The binder covered a surface of the putative zinc ribbon domain-containing protein from Flavobacterium where loops bearing methionine, proline and tyrosine lie beside helices rich in leucine and lysine. Every structure and binding outcome described here was computed, not measured.

Target sequence: MENRISCQSCSMPLDAIALQGTEKNGLKSKDYCKYCFNDGAFKNPEMNLEEMKINVKNKLKKLAINEDSIQKTVNILPTLIRWKSS

Starting minibinder, 88 residues: SSFEDLSEDKKQVARAVLEAALDGGAPPLDENGKLVVTPEVFDYYVEKAAERFGSKEKARKFAEKFVKENPDGKVLMEVLAMVYDPNQ

Predicted structure:
């Protein structure tokens, strides 16, 4: 449990192949999850970084996840491949 | 959904697993999305859940019941979808 793979768009854990998105050629994406990325394209292409932060934060709050874990998750988002050159 | 049908104590197990995964642990799911219950993985997540339950012994009892009643990974996959699926 030491090397963690995460979605480079939303930070979702990707260790299970069933959670990976798909490239245009049908192969599993090593960078993006199935909720963000399908058939080689983002499912939410108009979402910007700030909107992604708000969305993830609100959903974690709704699940009663502790605030420290929420803040750590939100703080990771700017470092992800999708967002870090923005 | 099956998460919403869980007793509050089992919901707390699922929350603790998600929190541990967010803190850098891999979710206890194999490549097919089935629950991983090897002793090492189980003990790791019991330790992470102990704070929510107030003791390691309570956390273990509820985690054991969670695994017995939810032997596949469906609940954990659903919890991930509840956070990360933009259509939910």

## Candidate 1: R15K, E78D, Y84L

In the starting binder, the first incumbent, Arg15 hydrogen-bonded to target Leu63's backbone, Tyr84 touched target Cys10 and Met12, and Glu78 had no steady partner. Together, these mutations likely disfavored complex formation strongly. Lys15 touched target Leu63 without the bond, perhaps for lack of arginine's reach, while Leu84 met target Met12 and Tyr35.

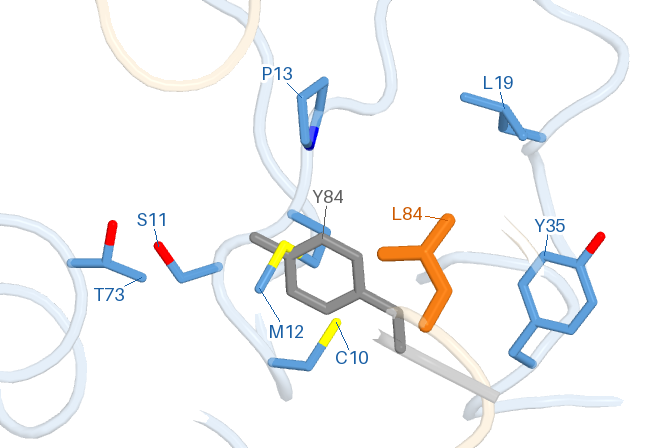
Y84L, with the old side chain gray, the new one orange, and target residues including Cys10, Met12 and Tyr35 blue. These views use one predicted model apiece and draw its polar contacts as dashes; the text follows the consensus of the predictions, so the two can differ.

## Candidate 2: E19H, V41M, D85W

Binder Glu19 hydrogen-bonded to target Asn66, Asp85 lay against target Tyr35, and Val41 made no lasting contact. With these mutations, the binder was predicted to bind far less tightly. It could not be placed reliably, leaving the cause unclear.

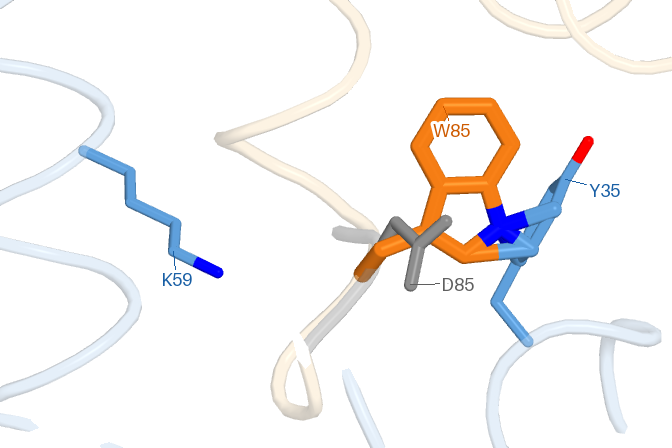
D85W with target Tyr35 and Lys59.

## Candidate 3: L18F, L22M, D85K

Binder Leu18, Leu22 and Asp85 touched target Ile65, Leu60 and Tyr35, respectively. Set against the incumbent, this variant was a weaker predicted binder. Phe18 added target Leu60, Met22 moved to target Thr73, and Lys85 kept the aspartate's contacts. Binder Glu31 lost some of its hold, so repacking helix 1 may have disturbed the following loop.

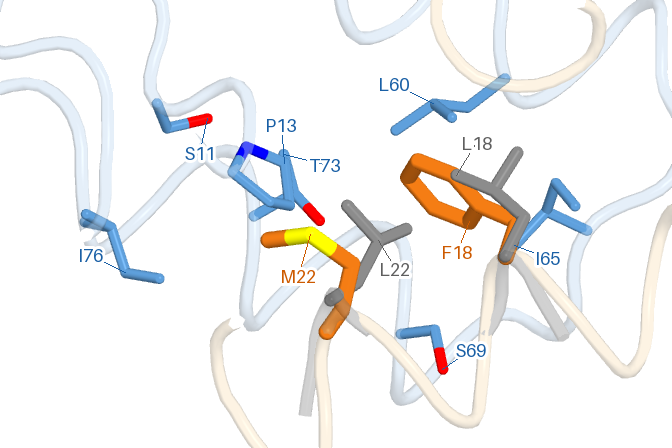
L18F and L22M with target Leu60, Ile65 and Thr73.

## Candidate 4: Y84I

Binder Tyr84 rested on target Cys10 and Met12. Following Y84I, the modelled complex was about equally stable, and the incumbent stayed. In a shifted pose, Ile84 touched target Met12, Pro13, Leu19 and Tyr35, suggesting that this hydrophobic patch did not require an aromatic ring.

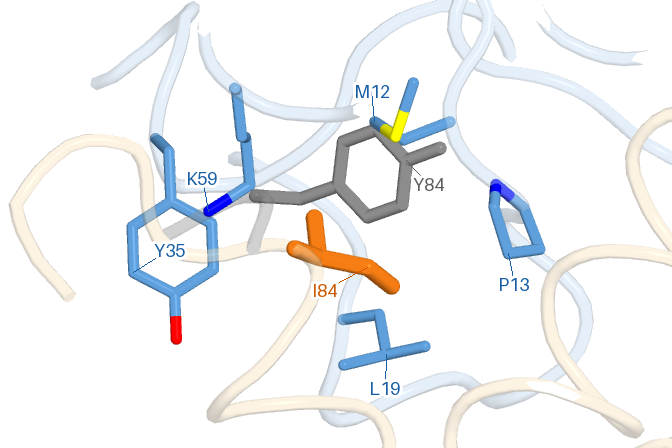
Y84I with target Met12, Pro13, Leu19 and Tyr35, the old binder overlaid on the new pose.

## Candidate 5: R15S, E19K, M82R

Binder Arg15 and Glu19 hydrogen-bonded to target Leu63 and Asn66, respectively, and Met82 touched that same leucine. These mutations likely disfavored complex formation by a wide margin. No dependable pose emerged; replacing both hydrogen-bonding side chains was one plausible cause.

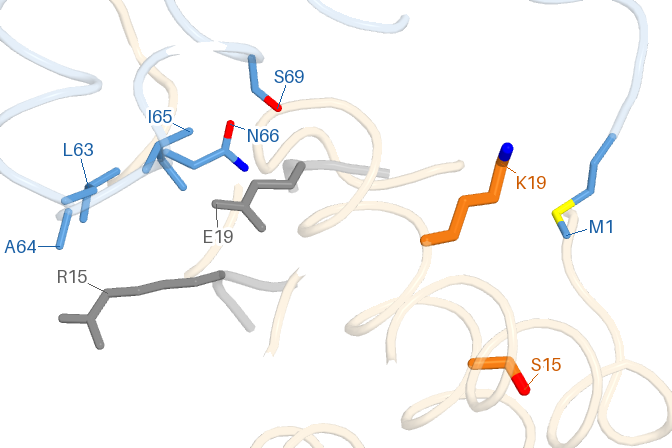
R15S and E19K, overlaid on the incumbent's pose, with target Leu63 through Asn66.

## Candidate 6: A26R, Y84W, D85I

Binder Ala26 touched target Asp15, Tyr84 target Cys10 and Met12, and Asp85 target Tyr35. With these mutations, the binder appeared in the model to bind less tightly. Arg26 reached target Asn3 and Ile5, Trp84 spread across the target's Met12 patch, and Ile85 left target Tyr35. Contacts lost at binder Glu31 and Met77 may have outweighed the gains.

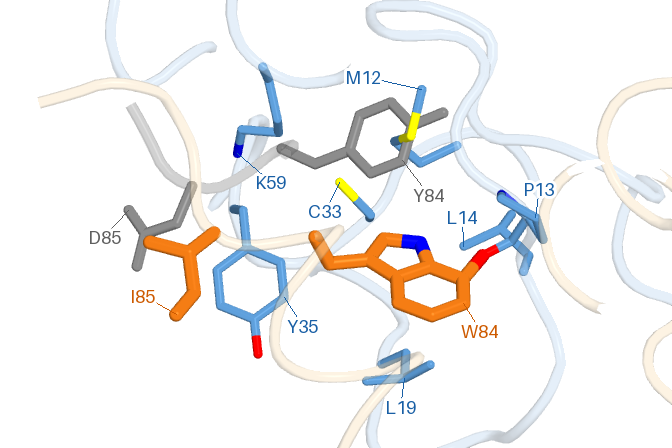
Y84W and D85I with target Met12, Pro13, Tyr35 and Lys59.

## Candidate 7: F3M

Phe3, in the binder's opening loop, leaned on target Leu63. The F3M variant was a stronger predicted binder than the incumbent and replaced it. Met3 had no steady partner, but binder Ala14 and Leu18 gained target Leu63 and Leu60, and Arg15's bond moved to target Ala64's backbone. The benefit was probably indirect, through helix 1 resettling.

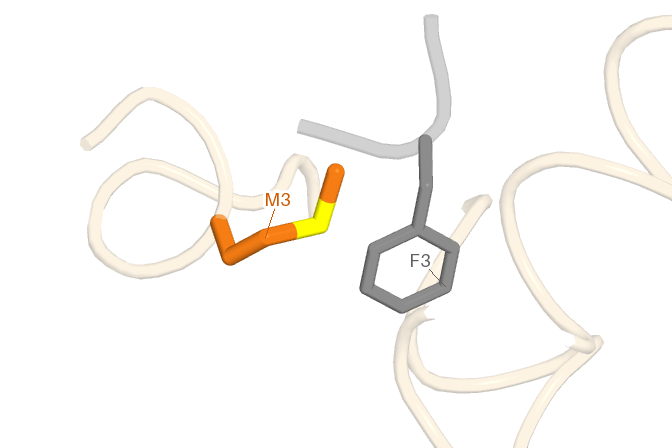
F3M, the old binder overlaid on the new pose, with no target residue near enough to draw.

## Candidate 8: L29F, D30E, A81L

Binder Leu29 and Asp30 grazed target Leu19 and Ala16, while Ala81 in helix 4 sat against target Tyr35. Following these mutations, the predicted complex was far less stable. Its arrangement was uncertain, so crowding by the larger side chains remained a guess.

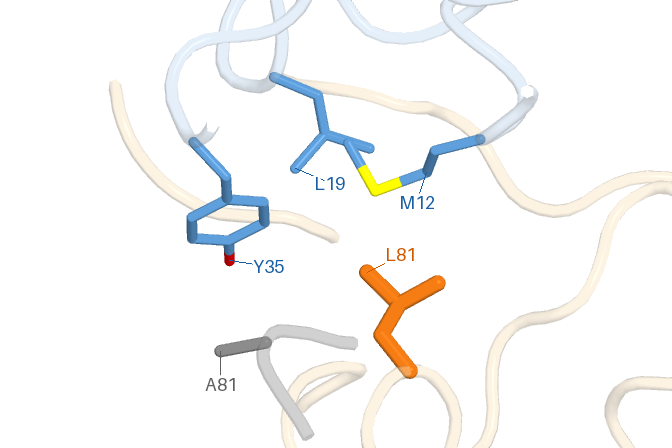
A81L, overlaid on the incumbent's pose, with target Met12, Leu19 and Tyr35.

## Candidate 9: G24M, D85G, P86A

Binder Gly24 brushed target Arg4, while the backbones of Asp85 and Pro86 hydrogen-bonded to target Lys59 and Asn55. These mutations likely disfavored complex formation. The pose shifted, both bonds disappeared, and Met24 found no steady partner. Glycine and alanine may have left the binder's tail too flexible.

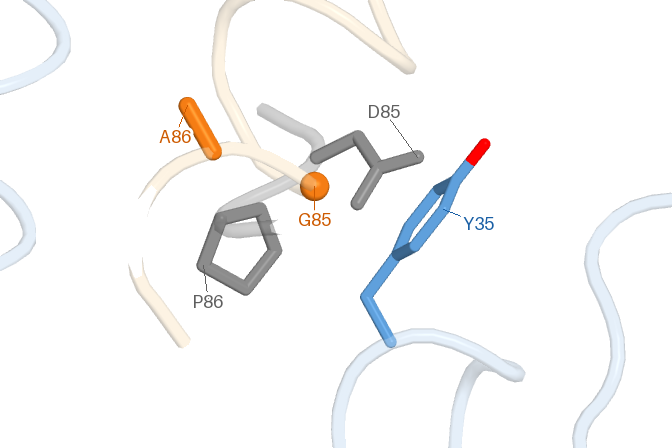
D85G and P86A with target Tyr35, the old binder overlaid on the new pose.

## Candidate 10: A14W, M77F, M82D

Binder Ala14 touched target Leu63, Met77 engaged target Leu19 and Tyr35, and Met82 skimmed target Lys59 and Leu63. With these mutations, the binder was expected to bind much less tightly. Trp14 lost contact, Phe77 kept only target Leu19, and Asp82 merely grazed target Lys59. Thinner hydrophobic cover on target Leu63 possibly contributed.

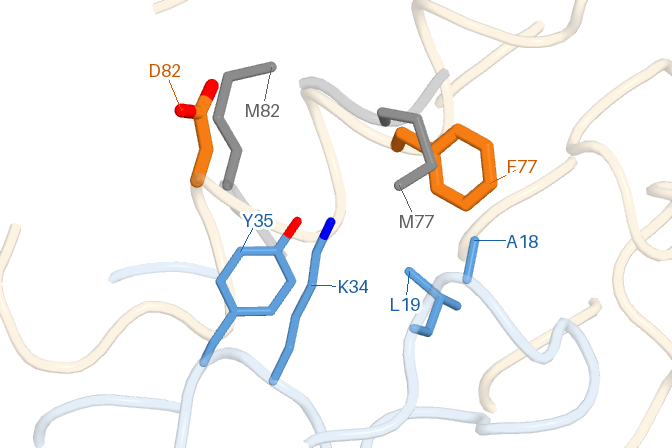
M77F and M82D with target Leu19 and Tyr35.

## Candidate 11: M3F, K10E, E31K

Binder Met3 and Lys10 lacked steady contacts; loop residue Glu31 touched target Ile17 and bonded backbone to backbone with target Ala18. Compared with the incumbent, this variant was a stronger predicted binder, and all three mutations were carried forward. In a shifted pose, Phe3 regained target Leu63, and Lys31 lay against target Ile17, their backbones hydrogen-bonded. Lysine may suit the neighborhood of target Asp15 better than glutamate, though no salt bridge appeared and no mutation was isolated.

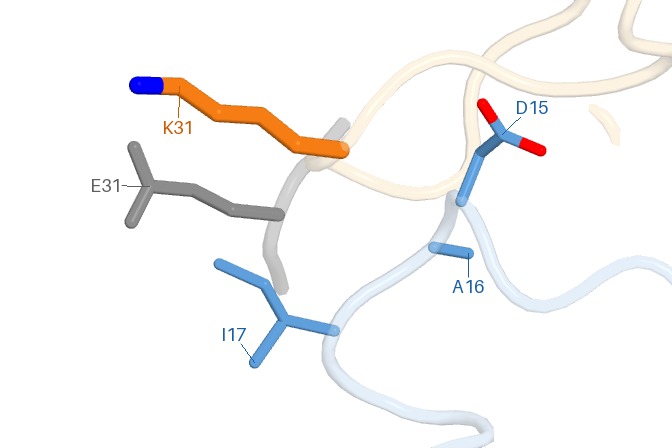
E31K with target Asp15, Ala16 and Ile17.

## Candidate 12: R52E

Arg52, in binder helix 2, hydrogen-bonded to target Ala64's backbone. Following R52E, the computed complex was far less stable. Glu52 held no contact, and binder Asp23 lost its bond to target Ser69. Glutamate cannot donate a hydrogen bond to a backbone carbonyl, which probably explained much of the loss.

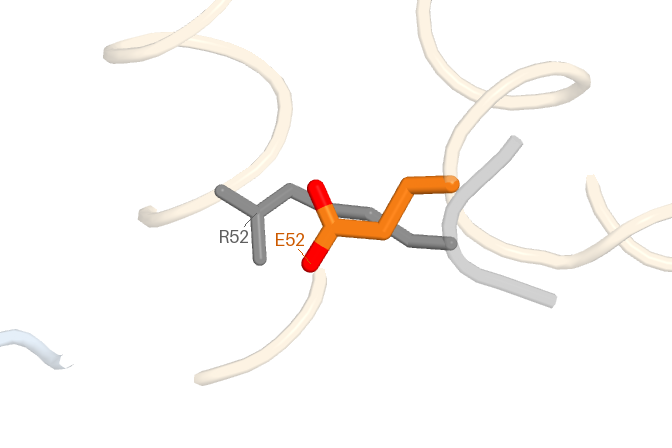
R52E, the old binder overlaid on the new pose, with no target residue within drawing range.

## Candidate 13: A21L, M82D, D85P

Binder Ala21 brushed target Pro13, Met82 touched target Leu63, and Asp85's backbone bonded to target Lys59. These mutations likely disfavored complex formation heavily. Leu21 settled on target Pro13, but Asp82 and Pro85 made only glancing contacts. Charge at a hydrophobic site and a constrained tail could both have hurt.

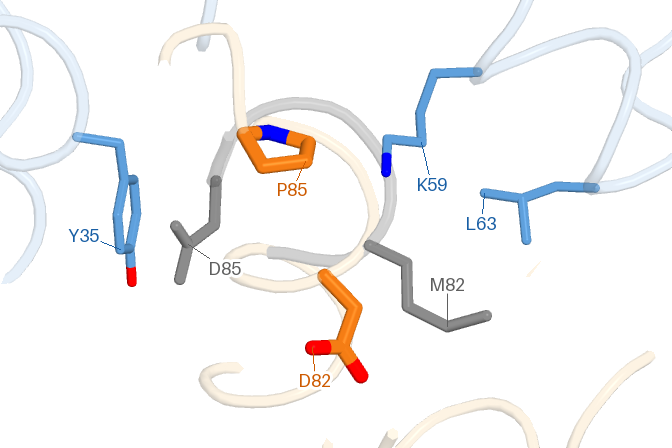
M82D and D85P with target Tyr35, Lys59 and Leu63.

## Candidate 14: D23S, L29K, V79E

Binder Asp23 hydrogen-bonded to target Ser69, Leu29 touched target Ala16, and Val79 grazed target Leu63. With these mutations, predicted binding was far less tight. Ser23 and Glu79 had no steady partners, and Lys29 met target Asp15. The shifted pose detached binder Lys31 from target Ile17, plausibly adding to the cost.

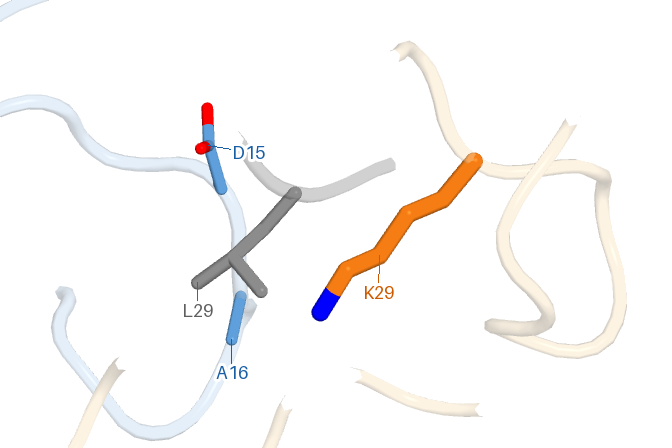
L29K with target Asp15 and Ala16, the old binder overlaid on the new pose.

## Candidate 15: F3M, P28I, V83D

Binder Phe3 touched target Leu63, Pro28 target Pro13, and Val83 target Lys59 and Leu60. Set against the incumbent, this variant was a much weaker predicted binder. Met3 and Ile28 kept those partners, but Asp83 moved to target Leu63 as the pose shifted. Since F3M had helped earlier, suspicion fell on charge beside target Leu60 or the lost proline.

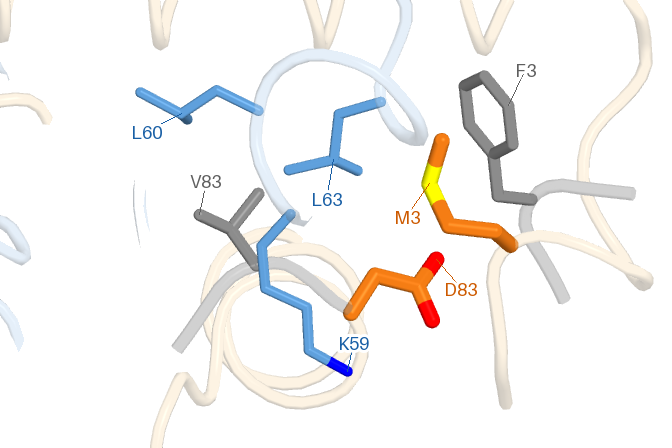
V83D and F3M with target Lys59, Leu60 and Leu63.

## Candidate 16: P28R, K31Q, V83I

Binder Pro28 rested on target Pro13, Lys31 on target Ile17, and Val83 on target Lys59 and Leu60. Following these mutations, the modelled complex was less stable. Arg28 lost contact, Gln31 preserved lysine's contacts, and Ile83 added target Leu63. Losing the proline packing and binder Asp85's bond to target Lys59 may have mattered.

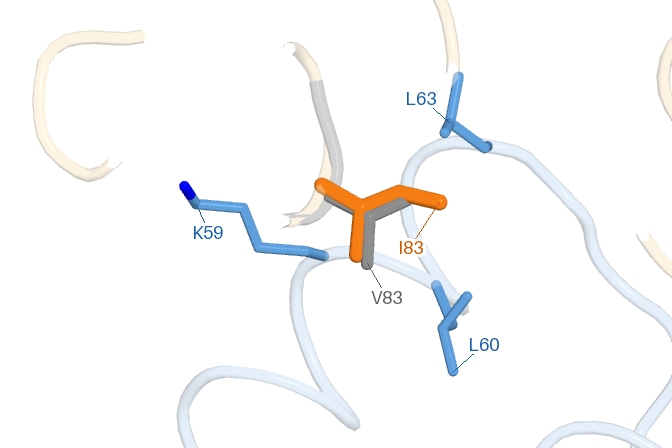
V83I with target Lys59, Leu60 and Leu63.

## Candidate 17: E19H, P27L, V83W

Binder Glu19 bonded to target Asn66, Pro27 touched target Asp15, and Val83 met target Lys59 and Leu60. These mutations likely disfavored complex formation severely. With no trustworthy pose, broken hydrogen bonds and tryptophan's bulk were only possible explanations.

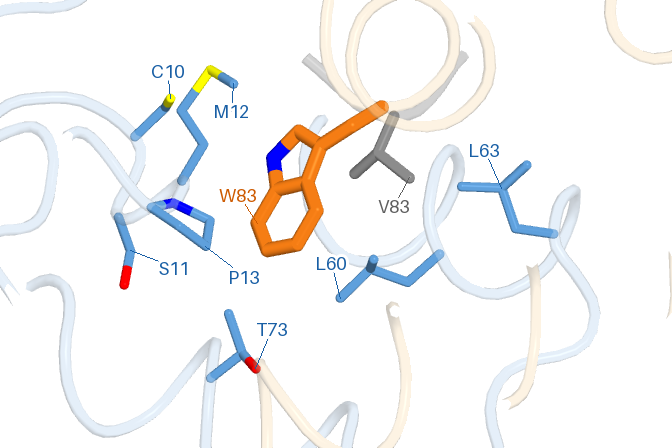
V83W with target Met12, Pro13, Leu60 and Leu63.

## Candidate 18: L18F, P27Q, V83Q

Binder Leu18 touched target Ile65, Pro27 target Asp15, and Val83 target Lys59 and Leu60. With these mutations, the binder was computed to bind far less tightly. Gln27 kept its partner, but Phe18 moved to target Pro13 and Leu63, and Gln83 to target Leu63, suggesting a poorer fit around target Leu60 and Ile65.

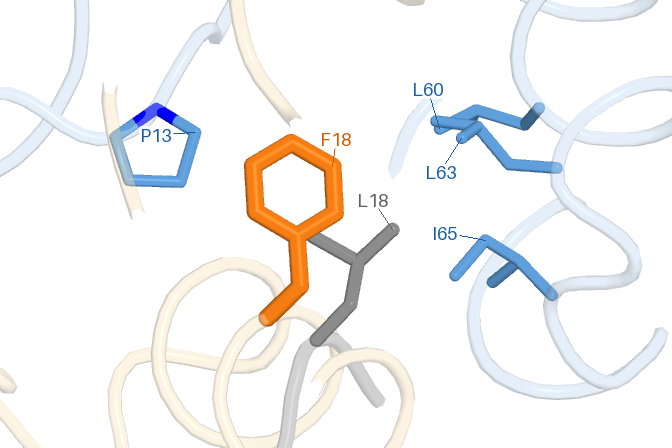
L18F with target Pro13, Leu60, Leu63 and Ile65.

## Candidate 19: D23L, R52Q, L80F

Binder Asp23 and Arg52 hydrogen-bonded to target Ser69 and Ala64, while Leu80 covered target Met12 and Pro13. Against the incumbent, this variant was a far weaker predicted binder. Leu23 lay on target Ser69 and Lys72, Phe80 kept only target Met12, and Gln52 lost contact. As with R52E, the missing arginine bond probably contributed.

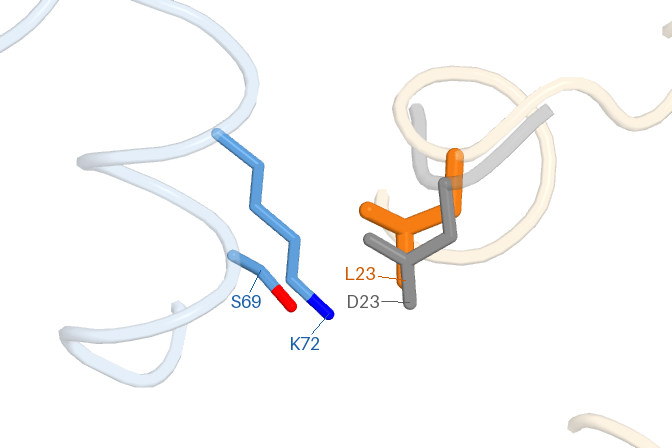
D23L with target Ser69 and Lys72.

## The design and its target

Candidate 11 was the overall best, predicted to bind far better than the start. With Phe3 restored, it differed only by K10E and E31K.

Final sequence: SSFEDLSEDEKQVARAVLEAALDGGAPPLDKNGKLVVTPEVFDYYVEKAAERFGSKEKARKFAEKFVKENPDGKVLMEVLAMVYDPNQ

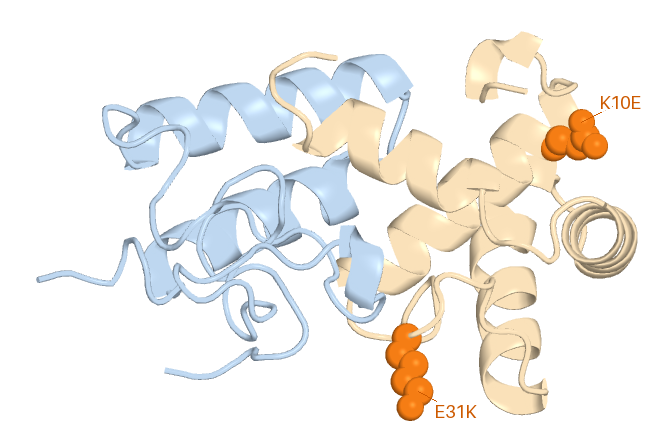
The final complex, target pale blue and binder pale orange, with the K10E and E31K side chains as orange spheres.

The predictions favored hydrogen bonds along the target's Leu63 to Ser69 stretch, from binder Arg15, Glu19, Asp23 and Arg52; only Arg52 was tested alone. They favored hydrophobic cover on target Leu60, Leu63 and Ile65 from binder Phe3, Leu18, Leu22, Met82 and Val83, and on target Met12, Pro13 and Leu19 from binder Met77, Leu80 and Tyr84. Methionine at binder position 3 and isoleucine at 84 also served in the starting design. Backbone bonds from binder Lys31 and Asp85 held target Ile17 and Lys59, with Lys31 favored in combination with binder Glu10.

The predictions argued most directly against glutamate at binder position 52. On the weaker evidence of combined mutations, they also argued against replacing binder Arg15 or Glu19, putting charge at 82 or 83, enlarging Leu18, and removing the loop prolines.